# Fitting an antibody to a charged site on a YbaB/EbfC protein

How does a binder grip a surface that mixes long charged side chains, exposed backbone and small nonpolar patches? Burying a polar group costs it contact with water, so each needs a suitable partner. This is the problem posed by the strands, loops and helices of a YbaB/EbfC family nucleoid-associated protein from Gordonia asplenii. All structures and binding outcomes here are computed, not measured.

Target sequence: MRTELAGRRAEFDRLAEATSRLTADAASRDQLVSVQINARGLLRSLRIEPAALRRYRADQLAAEILALVQAADEKIAAVRNRMIAATVQEGNDYSQQPGGQSQ

Starting antibody Fv: VH: QVQLQESGPGLVKPSETLSLTCAVSGYSISSFYNWGWIRQPPGKGLEWIGSILDLESTNYNPSLKSRVTISVDTSKNQFSLKLSSVTAADTAVYYCAGGRGFTLLFDNWGQGTLVTVSS VL: QSVLTQPPSVSAAPGQKVTISCSGSSSLIAFLFISWYQQLPGTAPKKLIYDNDERPSGIPDRFSGSKSGTSATLGITGLQTGDEADYYCGTTEGSDTAVFGGGTKLEIK

Computed backbone of the complex, before any changes:
């Protein structure tokens, strides 16, 4: 009982640590603008090619950056949701093992 | 137009260190986020070796990590691979590549250079 | 570390359509965002698809990507003899490891 609870806690601690380290990237289709964000929504990298400054007006560039940040955030959410779902499934499979109901 | 070119010895003796350099032209090496090395044994698939990210952080393939060093020389607009303690299993075509972000992988690749590990 | 599995080869006649599959051995995180690469004989790989279904500028729309669960698919329509190549899927595992599939040889005819 106590050892099994410690094992489940450690598994969720590893999940929390892994999700906190997630980052995601997004780039425009012309590849002139790219961003990276972390799991807390911080913009960790923004790269704007010199050609982007010739191609885009300021409002277009701002809109593109915002769209890329939103796309990267959606990627992080997808990864987080998959990691959470996989951890829950593993817990369910363990509980269904012969003798696992004592957990 | 970003162009990448691998260079280094085509023949390396077992137990020695494989050392390659990627020269980047038409672009500043500080402009891409992800600079990586990928290899392909003859007749086989692609294997990612590692990347240097934002010119500072390295990610290595766990199966090679103990033997791999990737570094950058911004003054020469180059980045490099060292793979220590090589064996015949390390014989491959080695590619350098660049990309806009780690999860986007690679957009631009060098032509590749064959490195043979043989006595 | 996760493995991406591709069929060793597929074949079709010119003008036909083919699909190339890429399967993950684990659903944990291996399969969230897939890129596809074409490697023509004697050349370096070239990116065809990123983020499962996006094409970089310059890639014709007869190349398409899709993903369902832990399986991804590259579709190629209107096959041309110049499409004869090796095709690789790739992804990242976590935020620190990149992985390629074993590759699929496309034979025309």
């Amino acid at each position: 009982m106590r050892t099994e609870l410690a094992g489940r806690r450690a598994e969720f601690d590893r999940l929390a640590e892994a999700t906190s380290r997630l980052t995601a990237d997004a780039a425009s289709r012309d590849q002139l603008v790219s961003v990276q964000i972390n799991a807390r929504g911080l913009l960790r990298s923004l790269r704007i090619e010199p050609a982007a400054l010739r191609r885009y007006r300021a409002d277009q560039l701002a809109a593109e950056i915002l769209a890329l940040v939103q796309a990267a955030d959606e990627k992080i959410a997808a990864v987080r949701n998959r990691m959470i779902a996989a951890t829950v499934q593993e817990g369910n499979d363990y509980s269904q093992q012969p003798g696992g109901q004592s957990q | 137009q970003v162009q990448l070119q691998e260079s280094g010895p085509g023949l390396v003796k077992p137990s020695e260190t494989l050392s390659l350099t990627c020269a980047v032209s038409g672009y500043s090496i500080s402009s891409f986020y992800n600079w990586g090395w990928i290899r392909q044994p003859p007749g086989k698939g692609l294997e990612w070796i590692g990347s240097i990210l934002d010119l500072e952080s390295t990610n290595y393939n766990p199966s090679l990590k103990s033997r791999v060093t990737i570094s950058v020389d911004t003054s020469k607009n180059q980045f490099s691979l060292k793979l220590s303690s090589v064996t015949a299993a390390d014989t491959a075509v080695y590619y350098c590549a660049g990309g806009r972000g780690f999860t986007l992988l690679f957009d631009n690749w060098g032509q590749g250079t064959l490195v043979t590990v043989s006595s | 570390q996760s493995v991406l599995t591709q069929p060793p080869s597929v074949s079709a006649a010119p003008g036909q359509k083919v699909t190339i599959s890429c399967s993950g051995s684990s659903s944990l995180i291996a399969f969230l965002f897939i890129s596809w690469y074409q490697q023509l004989p004697g050349t370096a790989p070239k990116k065809l698809i990123y983020d499962n279904d996006e094409r970089p500028s310059g890639i014709p729309d007869r190349f398409s990507g899709s993903k369902s669960g832990t399986s991804a698919t590259l579709g190629i329509t209107g096959l041309q003899t110049g499409d004869e190549a090796d095709y690789y899927c790739g992804t990242t595992e976590g935020s620190d490891t990149a992985v390629f599939g074993g590759g699929t040889k496309l034979e025309i005819k």

H: and L: mark the antibody's heavy and light chains, each numbered sequentially; unprefixed residues belong to the target. Each trial mutates the incumbent, the best design so far, and is judged against it. Mutations come in groups, so explanations are inferences.

## The heavy chain and the target's strands

Problem 1. How do H:F32R, H:L104I and L:L28I affect the predicted favourability of binding?

Solution. It drops sharply, and no reliable pose emerges. In the incumbent, H:L104 in CDR-H3 lies against D25, A26 and A27, while L:L28 touches A86. Isoleucine branches nearer the backbone and may fit differently, and the new arginine could repel R47.

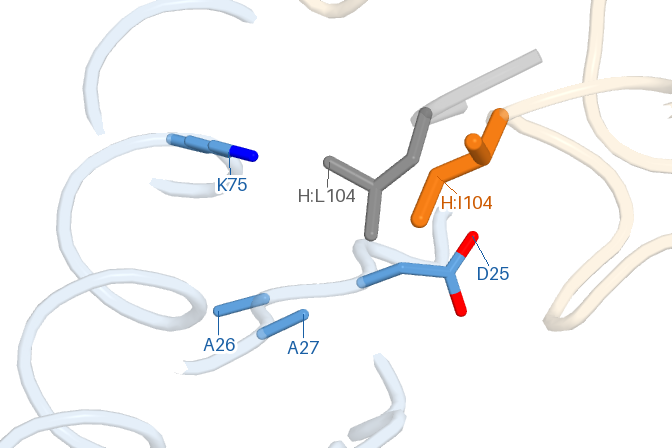
H:L104I near D25, A26 and A27, with the old side chain gray, the new one orange and target residues blue. Only one of the repeated predictions is pictured each time, with dashes for its possible hydrogen bonds; the text follows the consensus of the predictions, so the two can differ.

Problem 2. Is the variant with H:Y27R, H:T103V and L:S95N expected to keep, gain or lose binding?

Solution. It is likely to lose a great deal, and cannot be placed with confidence. H:Y27 hydrogen-bonds to E49, and H:T103 to both the backbone and side chain of D25. Valine has threonine's shape without its hydroxyl, a plausible cost. L:S95 only grazes the target.

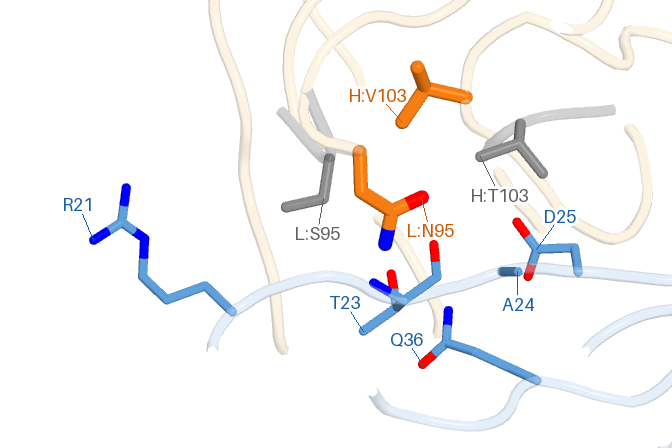
H:T103V and L:S95N overlaid on the incumbent's pose near R21, T23 and D25.

Problem 3. True or false: H:Y27F, H:G101Y and H:D107L would boost predicted affinity.

Solution. False; it falls steeply, with no dependable pose. Phenylalanine lacks the hydroxyl for bonding to E49, and tyrosine in place of H:G101 may crowd CDR-H3 beside D25. H:D107 has little contact to lose.

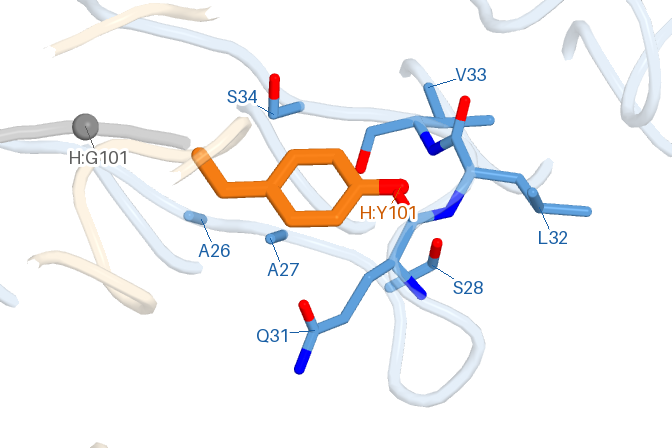
H:G101Y overlaid on the incumbent's pose near A27, Q31 and S34.

Problem 4. Do H:D54N, H:R100S and L:F33W favour modelled binding or disfavour it?

Solution. They favour it, and this variant becomes the incumbent. H:R100 lay along Q31 and S34; serine instead hydrogen-bonds to Q31 and R47, perhaps helped by removing a positive charge near R47. The larger ring of L:W33 extends its helix contact from K75 to A78. The gain comes despite a shifted pose that loses the H:D54 salt bridge to R47 and hydrogen bonds from H:Y27, H:S31 and H:Y33.

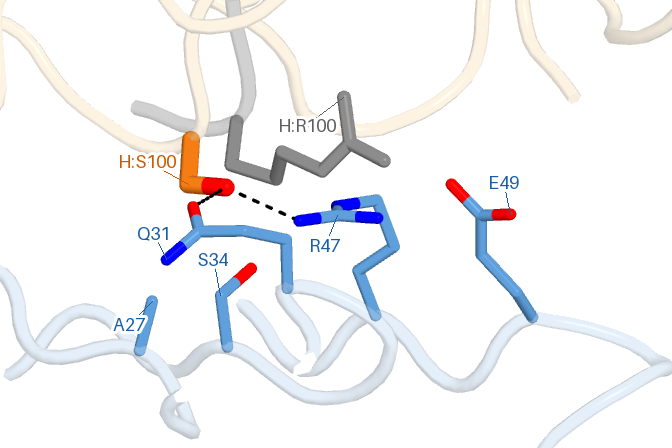
H:R100S with Q31, S34 and R47.

Problem 5. Is the variant with H:F32S, H:L53D and H:L55G worth pursuing for binding?

Solution. Yes, it is predicted to bind better and takes over as incumbent. In CDR-H2, H:D53 hydrogen-bonds to Q36, which leucine only brushed, suggesting that this spot suits a polar partner. H:S32 gives up packing against S45 and R47, and H:G55 has no lasting contact. Elsewhere, H:Y27 regains its bond to E49, and H:T103 and L:S95 gain bonds to the backbones of D25 and T23.

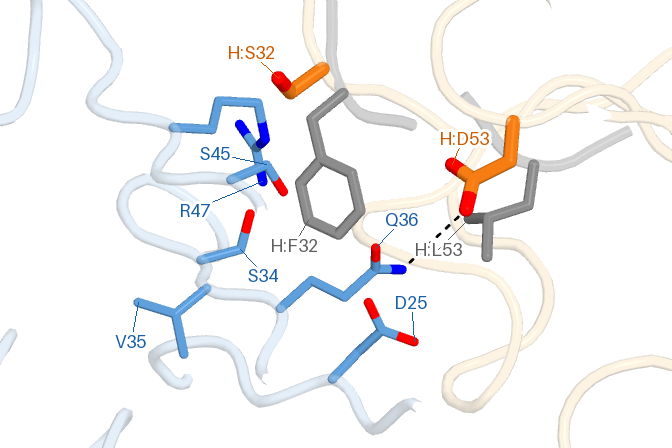
H:F32S and H:L53D with Q36, S45 and R47.

## The helical face and the edges of the site

Problem 6. What verdict would you give H:F102M, L:L32N and L:D51L for predicted binding?

Solution. Strongly unfavourable, with no trustworthy pose. L:L32 rests on V79 and R82, and L:D51 forms a salt bridge with K75. The mutations put a polar group on a nonpolar contact and remove a lysine's counter-charge. H:F102 bonds to D25 through its backbone, which methionine could also do.

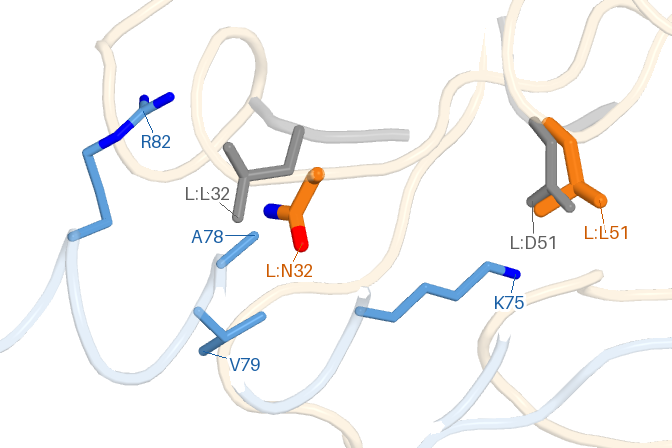
L:L32N and L:D51L overlaid on the incumbent's pose near K75, V79 and R82.

Problem 7. What do H:S32W, L:I29V and L:S57Y do to the computed favourability of binding?

Solution. It is about unchanged, so the incumbent stays. H:W32 adds packing and a hydrogen bond at S45, while the shorter L:V29 loses R82 and M83; these may cancel. H:D53 trades Q36 for a salt bridge with R44. L:Y57 keeps the bond to R29, which involves only backbone atoms.

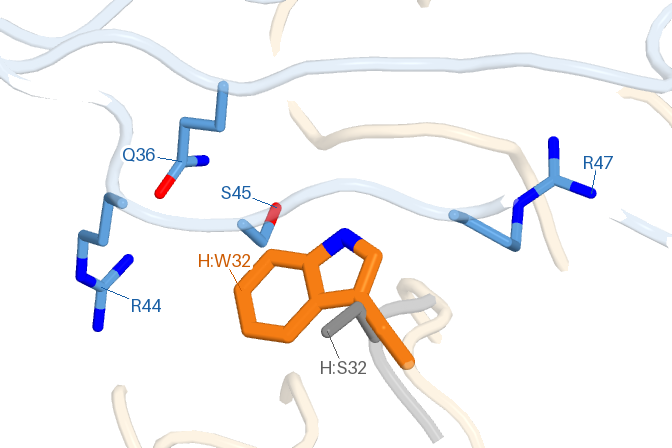
H:S32W with R44, S45 and R47.

Problem 8. Should we expect H:Y27L, H:T103S and L:S95D to keep, gain or lose binding?

Solution. Expect a heavy loss, with no credible pose. Serine retains the hydroxyl of H:T103, yet that does not protect this combination. Leucine cannot make the H:Y27 bond to E49, and aspartate may suit the T23 backbone less well than L:S95 does.

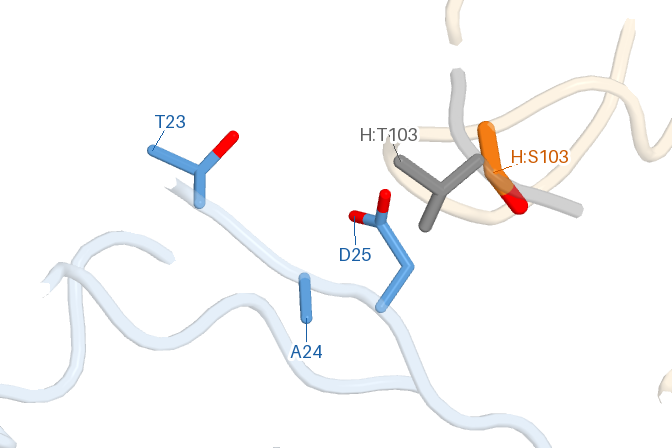
H:T103S overlaid on the incumbent's pose near T23, A24 and D25.

Problem 9. True or false: H:S100Q, H:L104I and L:L32W would raise modelled affinity.

Solution. False; it goes down. H:Q100 touches more of the target but loses serine's bond to R47, and H:I104 keeps D25 while leaving A26 and A27. L:W32 reaches L22 and M83 as L:I29 loses its helix contacts. Larger side chains may simply displace useful neighbours.

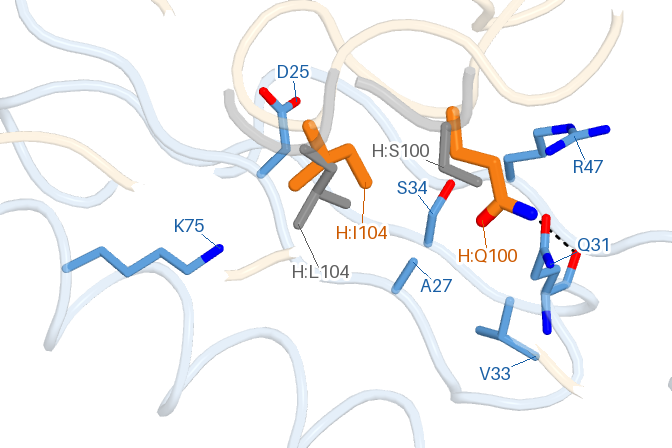
H:S100Q and H:L104I with D25, A27, Q31 and R47.

Problem 10. Do H:Y33N, H:D107M and L:L28Q favour or disfavour predicted binding?

Solution. They strongly disfavour it. Asparagine loses the packing of the H:Y33 ring against R47, and L:Q28 no longer makes the backbone bond to R82. H:M107 gains contact with Q31, but the pose moves, breaking the hydrogen bonds of H:D53 and H:S100.

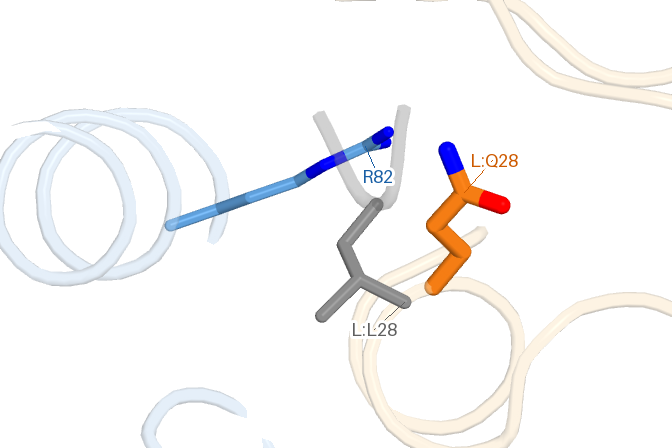
L:L28Q beside R82.

## CDR-H3 and its surroundings

Problem 11. Is a variant carrying H:D53Y, H:L104I and L:L28I worth pursuing?

Solution. No, it is predicted to bind far worse, and its pose is unresolved. Tyrosine puts a bulky ring where aspartate bonds to Q36. The two isoleucines also appear in trial 1, which makes them suspects without separating their effects.

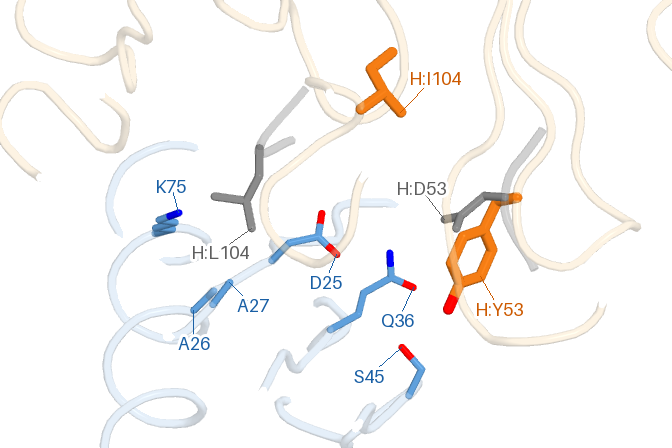
H:L104I and H:D53Y overlaid on the incumbent's pose near D25, A27 and Q36.

Problem 12. What is the verdict on H:S100R, H:L104I and H:D107N?

Solution. Very unfavourable; predicted binding drops a long way. The restored arginine forms a salt bridge with E49 but sits close to the like-charged R47, and H:Y27 loses its own bond to E49. H:I104 again misses A26 and A27, and L:I29 leaves the helix. H:N107, like aspartate, only skims Q31.

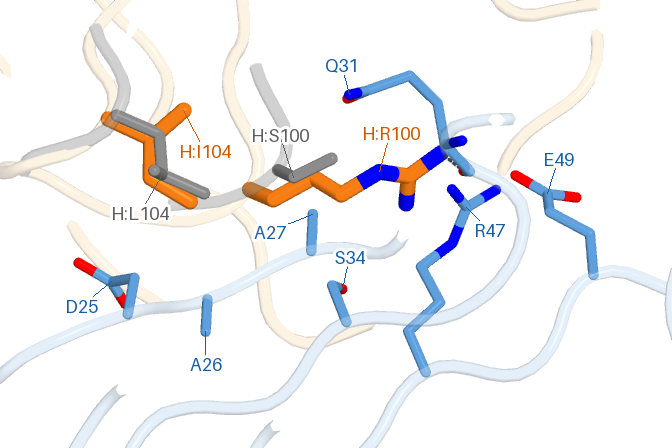
H:S100R and H:L104I with A26, A27, R47 and E49.

Problem 13. How does the predicted favourability of binding respond to H:S100D, H:L104Y and L:G94I?

Solution. It falls greatly, and no pose is convincing. Aspartate might seem a good partner for R47, but E49 is nearby too. Tyrosine may overfill leucine's place over the alanines, and isoleucine adds bulk near L22. The cause remains open.

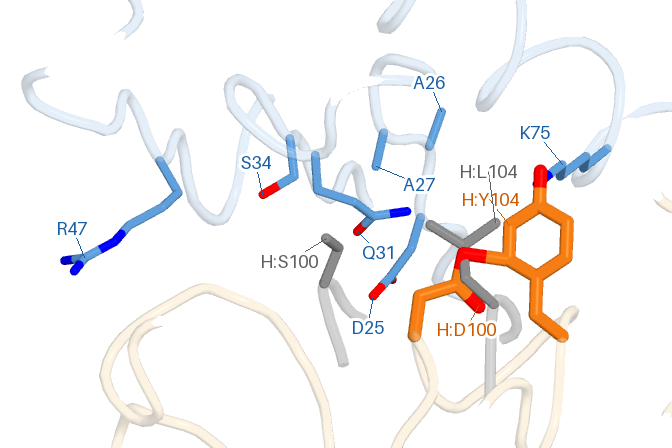
H:L104Y and H:S100D with A26, A27, Q31 and R47.

## Where both chains meet the target

Problem 14. Is binding expected to be kept, gained or lost with H:S32F, H:D53L and L:W33F?

Solution. Lost, by a wide margin. All three restore starting residues. H:F32 packs against Q36 and S45, but H:L53 cannot hydrogen-bond to Q36, L:F33 no longer reaches A78, and L:I29 loses R82. Since tryptophan at H:32 is tolerated in trial 7, the other two reversions are likelier causes.

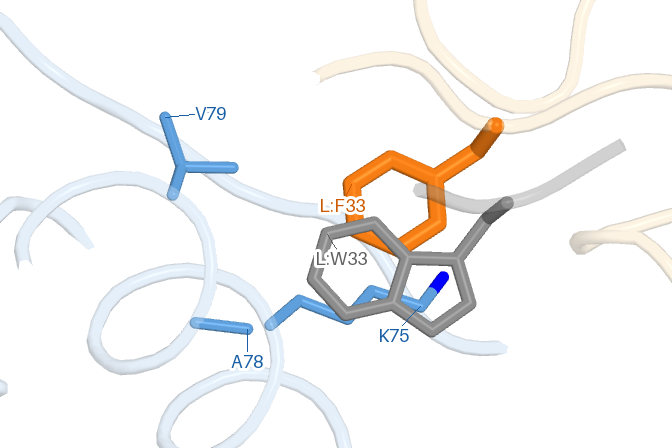
L:W33F with K75, A78 and V79.

Problem 15. True or false: L:L32V, L:Y50N and L:G94S would improve computed affinity.

Solution. False; it declines sharply, leaving no reliable pose. Valine may be too short to cover V79 and R82, and asparagine probably cannot reach the A27 backbone as the framework residue L:Y50 does. L:G94 makes only glancing contact with L22.

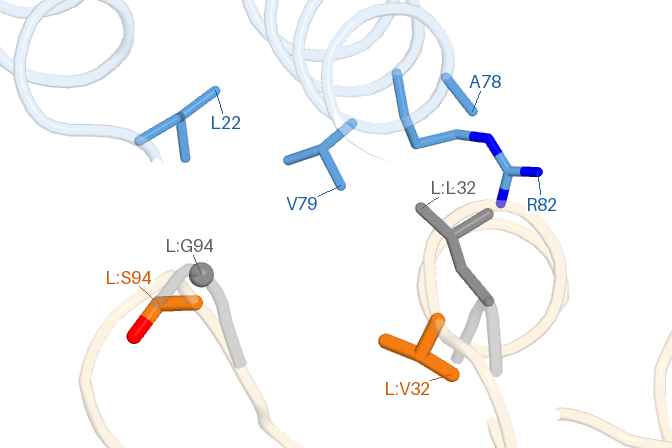
L:L32V and L:G94S overlaid on the incumbent's pose near L22, V79 and R82.

Problem 16. Do H:T103K, H:L104R and L:L32E favour modelled binding?

Solution. They disfavour it greatly. Although the new charges look complementary to D25 and R82, neither gains a salt bridge. H:K103 loses threonine's hydrogen bonds, H:R104 only grazes the strand, and L:E32 leaves the helix. The pose shifts, also costing the bonds of H:D53 and H:S100.

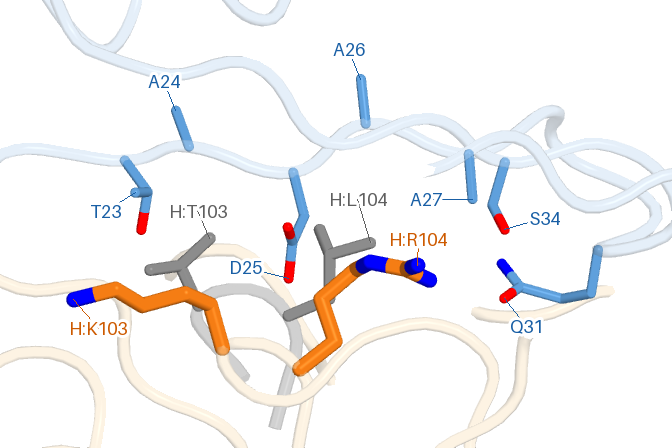
H:L104R and H:T103K with D25, A26 and A27.

Problem 17. Are H:Y27F, H:G101L and L:F31Y worth pursuing for binding?

Solution. No, predicted binding is far worse, with no settled pose. As in trial 3, the hydroxyl facing E49 and the glycine in CDR-H3 go together, so either could matter. The faint contact of L:F31 with R82 explains little.

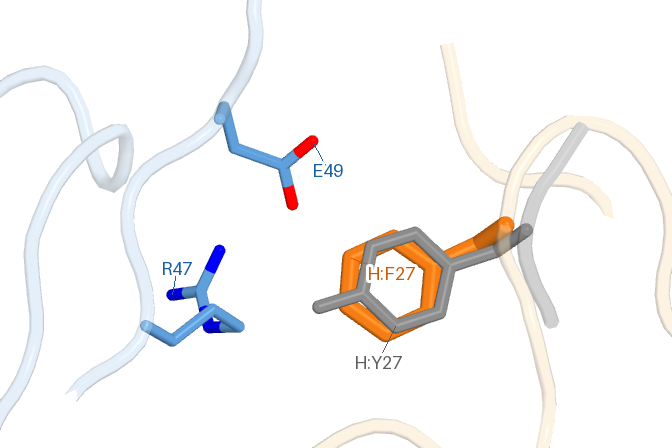
H:Y27F overlaid on the incumbent's pose near R47 and E49.

## What this target wants

The best design comes from trial 5 and carries H:F32S, H:L53D, H:D54N, H:L55G, H:R100S and L:F33W. It is predicted to bind far better than the start, with moderate confidence in its interface.

Final sequence: VH: QVQLQESGPGLVKPSETLSLTCAVSGYSISSSYNWGWIRQPPGKGLEWIGSIDNGESTNYNPSLKSRVTISVDTSKNQFSLKLSSVTAADTAVYYCAGGSGFTLLFDNWGQGTLVTVSS VL: QSVLTQPPSVSAAPGQKVTISCSGSSSLIAFLWISWYQQLPGTAPKKLIYDNDERPSGIPDRFSGSKSGTSATLGITGLQTGDEADYYCGTTEGSDTAVFGGGTKLEIK

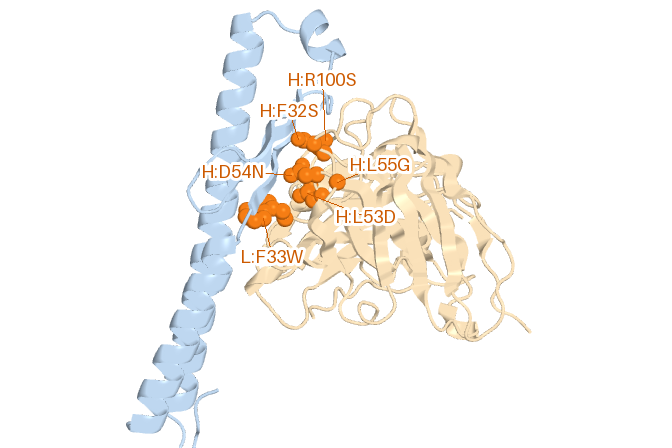
The final complex, with the target pale blue, the binder pale orange and side chains that differ from the start as orange spheres.

Along the strands and adjoining loops, the predictions favour well-placed hydrogen bonds: H:T103 and the H:F102 backbone to D25, a small hydroxyl at H:S100 to Q31 and R47, H:D53 to Q36, H:Y27 to E49, and L:Y50 to the A27 backbone. They also favour leucine at H:104 over A26 and A27, and the H:Y33 ring against R47.

On the helix, they favour nonpolar packing by L:I29, L:L32 and L:W33 across K75 to M83. The acidic L:D51 and L:E54 pair with K75 and R29.

They argue against bulk at H:100 or H:101, isoleucine at H:104, polar residues at L:32, and charges added merely because an opposite charge is near. Since no mutation is tested alone, each preference remains an inference.